# Reshaping a minibinder against a diphosphokinase from Oceanospirillales

The starting design was a 77-residue minibinder that laid two helices against a mostly helical patch of its target, 2-amino-4-hydroxy-6-hydroxymethyldihydropteridine diphosphokinase from Oceanospirillales.

Target: MPLLSVWKLNVVKIYLGIGSNIEPETNIVAGVKSLKTLFSAVEISPTYLAPPFGFEGDYFHNLVICAETDLSIKEVVDALRQIEFDHGRPDQAVKFSSRSLDIDLLLFGDFVGTVEGYKIPRSDIDKFDFVLRPLQDIAGGVTHPVSGKTFSELWCAMKQKCANELQLV

Starting binder: NSNSAGAGILAEIFLRRARRVLDAVRRGLLSEAETEELIRKLREFATVLGARHPELFRRLREEAERRIREAFRRVTQ

Predicted starting complex, target first:
Amino acid sequence: MPLLSVWKLNVVKIYLGIGSNIEPETNIVAGVKSLKTLFSAVEISPTYLAPPFGFEGDYFHNLVICAETDLSIKEVVDALRQIEFDHGRPDQAVKFSSRSLDIDLLLFGDFVGTVEGYKIPRSDIDKFDFVLRPLQDIAGGVTHPVSGKTFSELWCAMKQKCANELQLV
Amino acid sequence: NSNSAGAGILAEIFLRRARRVLDAVRRGLLSEAETEELIRKLREFATVLGARHPELFRRLREEAERRIREAFRRVTQ
Repeated sequence: MPLLSVWKLNVVKIYLGIGSNIEPETNIVAGVKSLKTLFSAVEISPTYLAPPFGFEGDYFHNLVICAETDLSIKEVVDALRQIEFDHGRPDQAVKFSSRSLDIDLLLFGDFVGTVEGYKIPRSDIDKFDFVLRPLQDIAGGVTHPVSGKTFSELWCAMKQKCANELQLV
Repeated sequence: NSNSAGAGILAEIFLRRARRVLDAVRRGLLSEAETEELIRKLREFATVLGARHPELFRRLREEAERRIREAFRRVTQ
């Protein structure tokens, strides 16, 4: 009996957006290790430098991972929040601030909807080059479940609007 | 109590995974080496899920390990 089939049942493919601008090399490595413990079949995109959105601060390291999970959306969101707390997330986190580790659930298979206020697919995919660029790097042929366009097609459209190219880390 | 509500969901995630390992052991599907590898993975899983609830997850982990090893001994007699 394969050991993996004992460890997890039917899996769903998920995509996670990861960002850090406080000790990002250390915190991203530790965060990815925790994600590999929670999930299987982890694939990691290139990492990009992005200026902070909505405030002044150090540049973010941003990447996307693809993984498989047998957890529900709520369970994934709760587990990701726990990992963020482990890496310095304050109890009263403020939007648009420096972060040791941010991990967002971007996509959960083909699911479209809201689970306890968490909207999937995450709107950041359509808004931010530092999310969409790494997403299309590992999932360019995958279709956005709302628009029906591939992430490569979405990236081409967004790229025409961007003044500056993201730098690889 | 937001910590208590969050702890419940994380505990259910752990216990569901632990039950699957226990069931596989009870069915006689695993070698000793495979059983110990899954116990190691459960330990790592508990560490990730339980960082803000260390006493709870220590208890959950110890009980799961005890039950899995006991089940293994019973199947291999």

On the binder's first helix, Ile9, Leu10 and Ile13 covered the target's Leu71 to Gln82 stretch. Arg16 formed a salt bridge with target Glu75, and Arg17 and Arg20 with target Asp70. The second helix rested on target Trp7 and the Ser34 to Leu38 segment.

All structures and binding effects here were computed, not measured. Every replacement was in the binder, and each mutant was built from and compared with the running best.

## Val21→Met and Glu44→Gln

This pair was predicted to impair binding severely. Val21 had packed against target Trp7, while Glu44 only grazed target Thr37. The mutant could not be placed reliably on the target, so there were no trustworthy contacts to explain the loss.

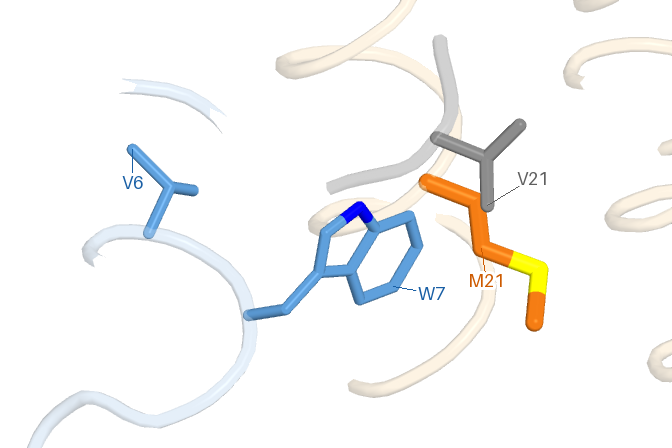
Val21→Met near target Val6 and Trp7, with the old side chain gray, the new one orange and target residues blue. Here and below, any dashes link polar atoms that lie close in one sampled model; a bond that most other predictions lack is treated as absent in the text.

## Phe45→Met

Methionine here was predicted to improve binding. The second-helix phenylalanine had lain against target Trp7 and Leu38, whereas methionine just brushed target Thr37. The binder shifted, letting Ile13 pack on target Leu38 and moving Arg17's hydrogen bond from the backbone of target Trp7 to that of Leu38. Removing the rigid ring may have let the first helix settle better. This became the running best.

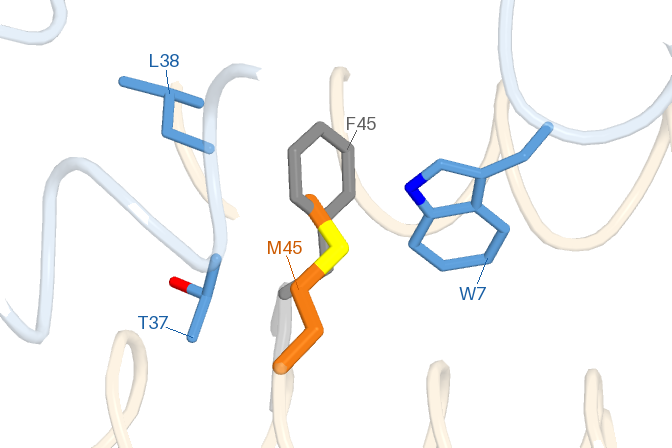
Phe45→Met beside target Trp7, Thr37 and Leu38.

## Arg20→Lys and Leu42→Val

Together these were predicted to impair binding. Lys20 leaned on target Trp7 instead of bridging to Asp70, and the shorter Val42 lost leucine's contact with that tryptophan. Either loss could have mattered.

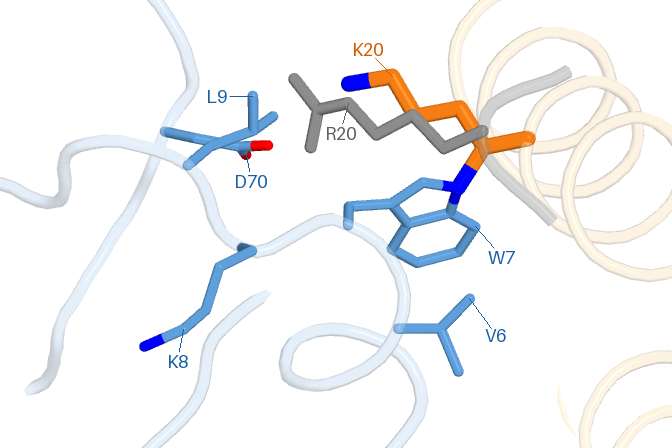
Arg20→Lys with target Val6 through Leu9 and Asp70.

## Leu42→Asp

Predicted binding was greatly impaired. Aspartate made no lasting target contact, the binder moved, and Arg17 also came off target Trp7. A short, charged side chain was probably a poor substitute for leucine beside the large aromatic ring.

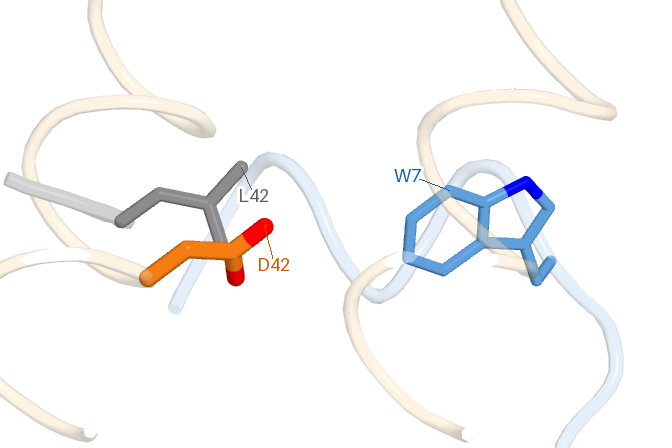
Leu42→Asp next to target Trp7.

## Gly6→Leu and Val48→Leu

These two were predicted to impair binding sharply. Gly6, in a loop, had made a backbone hydrogen bond to target Gln82, but Leu6 packed on target Asp78 instead. Leu48 kept target Ser34 and Thr37 while trading Lys33 for Ile83. Arg17's bond to target Leu38 also vanished, so added bulk at either site may have disturbed the fit.

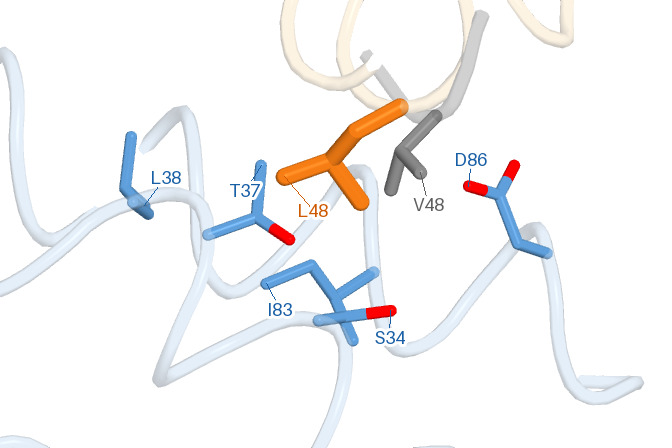
Val48→Leu near target Ser34, Thr37, Leu38 and Ile83, with the old binder overlaid on the new pose.

## Arg17→Tyr and Val21→Trp

The prediction for this pair was impaired binding. Tyr17 still hydrogen-bonded to the backbone of target Leu38, but lacked arginine's salt bridge to Asp70 and its packing on Trp7. Trp21 merely skimmed target Leu4, and the binder shifted. Neither ring appeared to make up for the lost interactions.

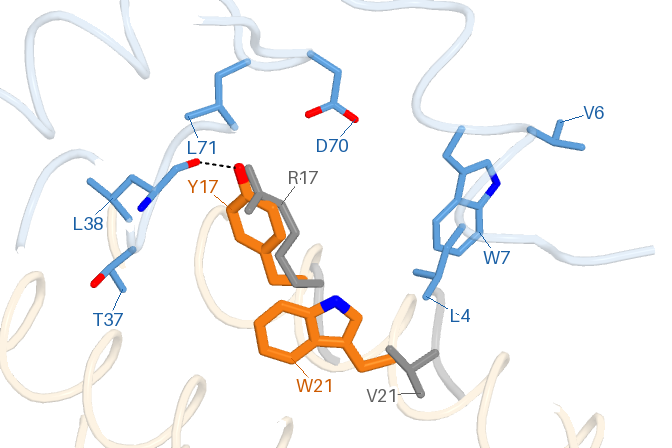
Arg17→Tyr and Val21→Trp among target Leu4, Val6, Trp7, Leu38 and Asp70.

## Leu38→Tyr

Tyrosine at this second-helix position was predicted to impair binding. It kept leucine's packing on target Val6 and Trp7, gave up Leu3, and hydrogen-bonded to the backbone of target Leu4 and Val6. The contacts did not clearly explain the decline.

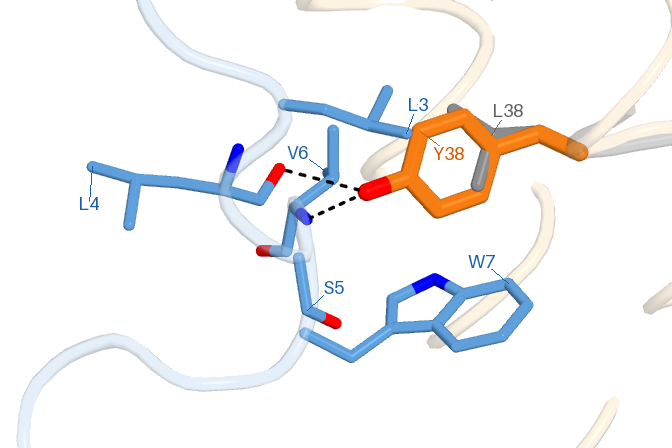
Leu38→Tyr against target Leu3 through Trp7.

## Arg52→Pro

This replacement was predicted to improve binding, and it was carried forward. Proline, in the loop after the second helix, still packed on target Asp86, though arginine's hydrogen bond to that residue's backbone was gone. Arg17 gained a bond to the backbone of target Thr37, and Met45 settled against the same threonine. Proline restricts the backbone and may have steadied the loop.

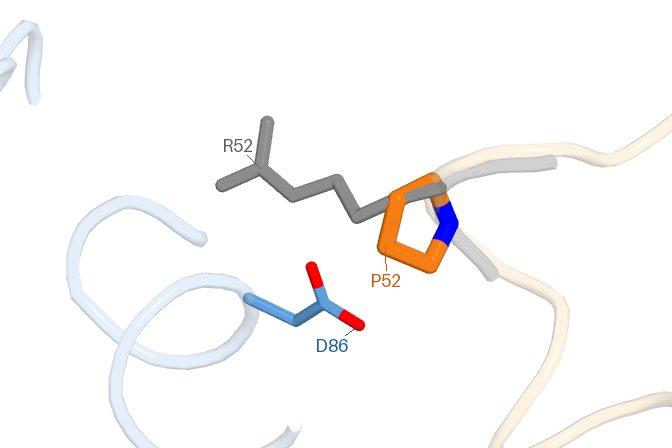
Arg52→Pro beside target Asp86.

## Leu38→His and Glu44→Gly

A large impairment of binding was predicted. His38 lay against target Trp7 rather than Leu3 and Val6, and Gly44 lost most of glutamate's contact with target Thr37. The binder shifted, pulling Ile13 off target Leu38. Lost hydrophobic packing and glycine's tendency to weaken helices were both plausible causes.

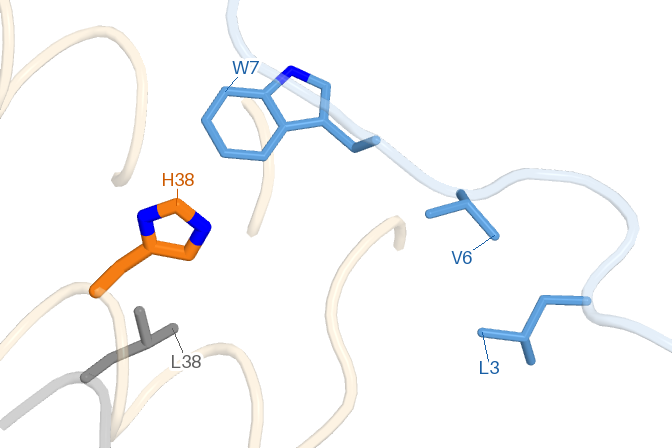
Leu38→His with target Leu3, Val6 and Trp7.

## Leu10→Phe and Leu38→Tyr

This combination was predicted to improve binding and became the running best. Phe10 kept target Ala79 and Gln82 and also reached the hydrophobic Ile83. Tyr38 packed on target Leu3 and Trp7 and hydrogen-bonded to the Leu4 backbone. Tyrosine's earlier setback made Phe10 a tempting explanation, but that test had lacked Pro52, and Phe10 was never tried alone.

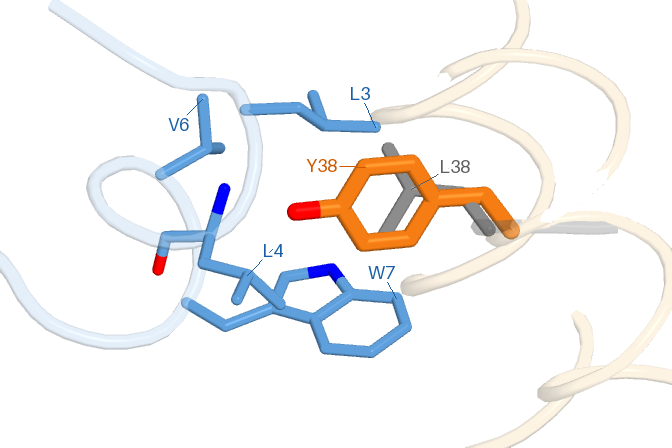
Leu38→Tyr alongside target Leu3, Leu4, Val6 and Trp7.

## Ile13→Leu and Arg17→Glu

Binding was predicted to be impaired by this pair. Leu13 kept target Leu71 but lost target Leu38. Glu17 touched target Leu3 and made none of arginine's contacts, possibly because its negative charge was unwelcome near target Asp70. As the binder moved, Tyr38 also lost target Leu4 and Trp7.

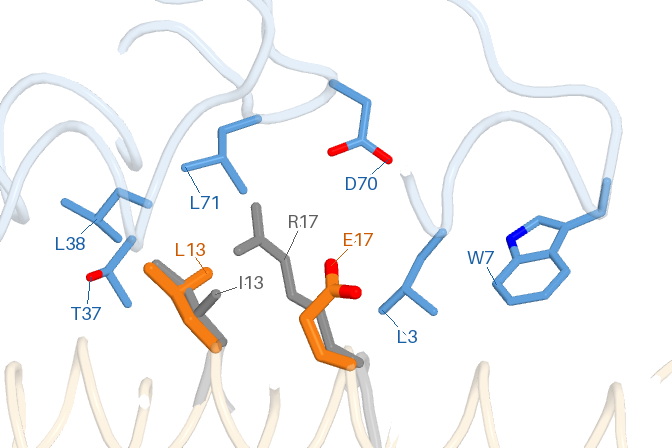
Arg17→Glu and Ile13→Leu near target Trp7, Thr37, Leu38, Asp70 and Leu71.

## Ile9→Leu and Glu44→Asp

These conservative replacements left predicted binding about the same and were not kept. Leu9 retained target Asp78 and Ala79 but not Glu75 or Gln82, and Asp44 only grazed target Thr37. Phe10 lost target Ile83 while Leu49 picked it up, perhaps compensating.

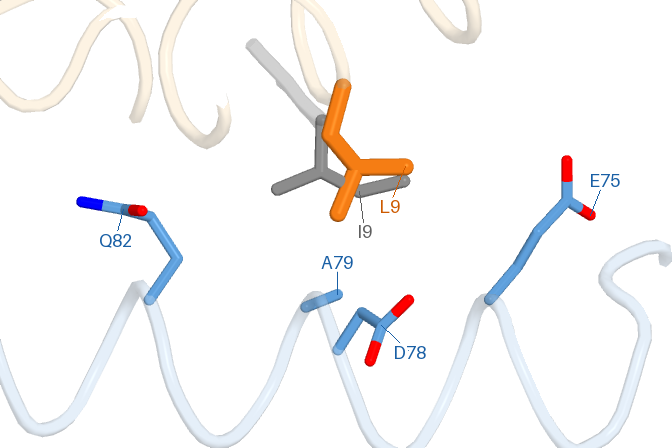
Ile9→Leu facing target Glu75, Asp78, Ala79 and Gln82.

## Asn1→Pro

No real change in binding was predicted, so the running best stood. Neither residue at this loose end made lasting contact with the target.

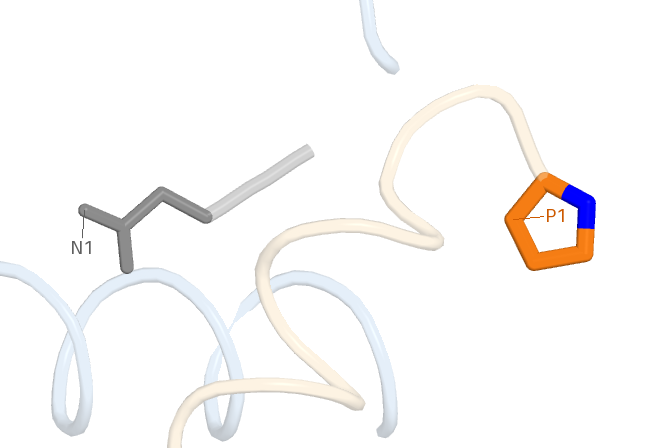
Asn1→Pro, with the old binder overlaid on the new pose and no target residue close enough to draw.

## Asn1→Tyr and Arg17→Met

This mutant was predicted to impair binding. Tyr1, like asparagine, stayed clear of the target. Uncharged Met17 lost the salt bridge to target Asp70, the backbone bonds to target Thr37 and Leu38, and the packing on Trp7. That made position 17 the likelier cause, although it was not tested alone.

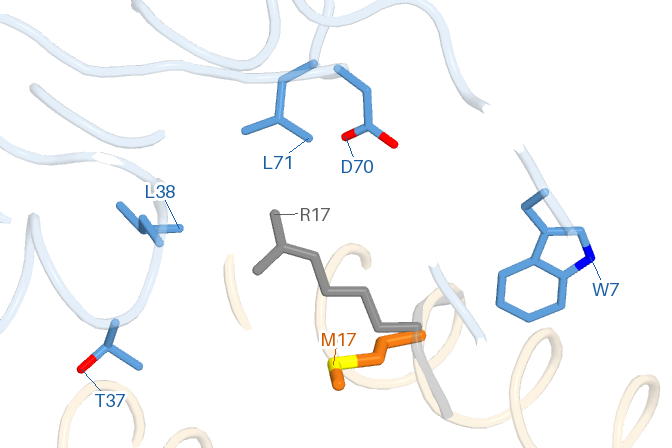
Arg17→Met near target Trp7, Thr37, Leu38, Asp70 and Leu71.

## Asn1→His

Predicted binding hardly moved, and histidine was not retained. It too found no steady partner on the target.

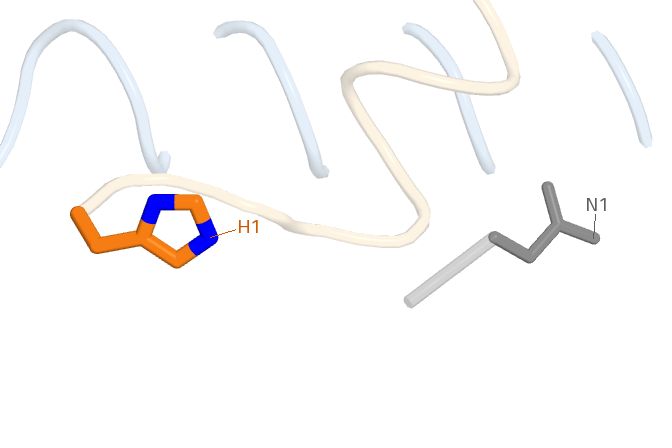
Asn1→His, with the old binder overlaid on the new pose and no target residue within drawing range.

## What this target wants from a binder

The best design carried Leu10→Phe, Leu38→Tyr, Phe45→Met and Arg52→Pro. It had a confidently modelled interface and was predicted to bind far better than the starting design.

Final binder: NSNSAGAGIFAEIFLRRARRVLDAVRRGLLSEAETEEYIRKLREMATVLGAPHPELFRRLREEAERRIREAFRRVTQ

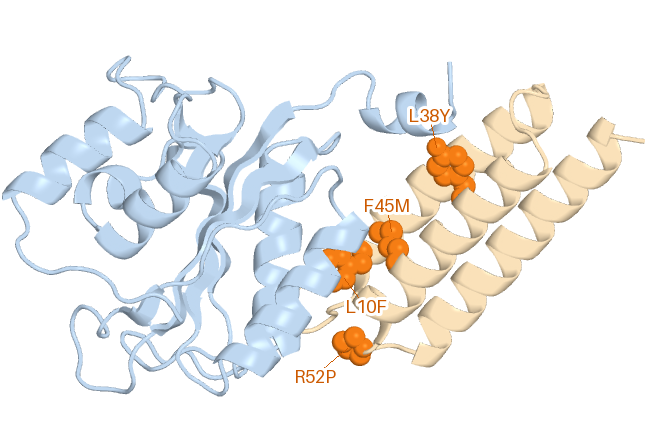
The final complex, with the target pale blue, the binder pale orange and side chains that differ from the start as orange spheres.

The predictions favored a first helix with hydrophobic Ile9, Phe10 and Ile13 over target Ala79, Ile83, Leu71 and Leu38, followed by arginines at 16, 17 and 20 facing target Glu75 and Asp70. Binder Arg17 combined charge, hydrogen bonding and packing, and every mutant lacking it fared worse, though each carried another replacement.

Along the second helix, they favored leucine at 42, flexible methionine over phenylalanine at 45, and proline at 52 in the following loop. Tyr38, beside target Leu3 and Trp7, appeared in an improved design only with Phe10 and Pro52 present. Position 1 seemed to matter little.

The clearest thing to avoid was aspartate at 42. On the weaker evidence of paired replacements, the predictions also argued against enlarging binder Gly6, Val21 or Val48, and against lysine at 20, histidine at 38 or glycine at 44.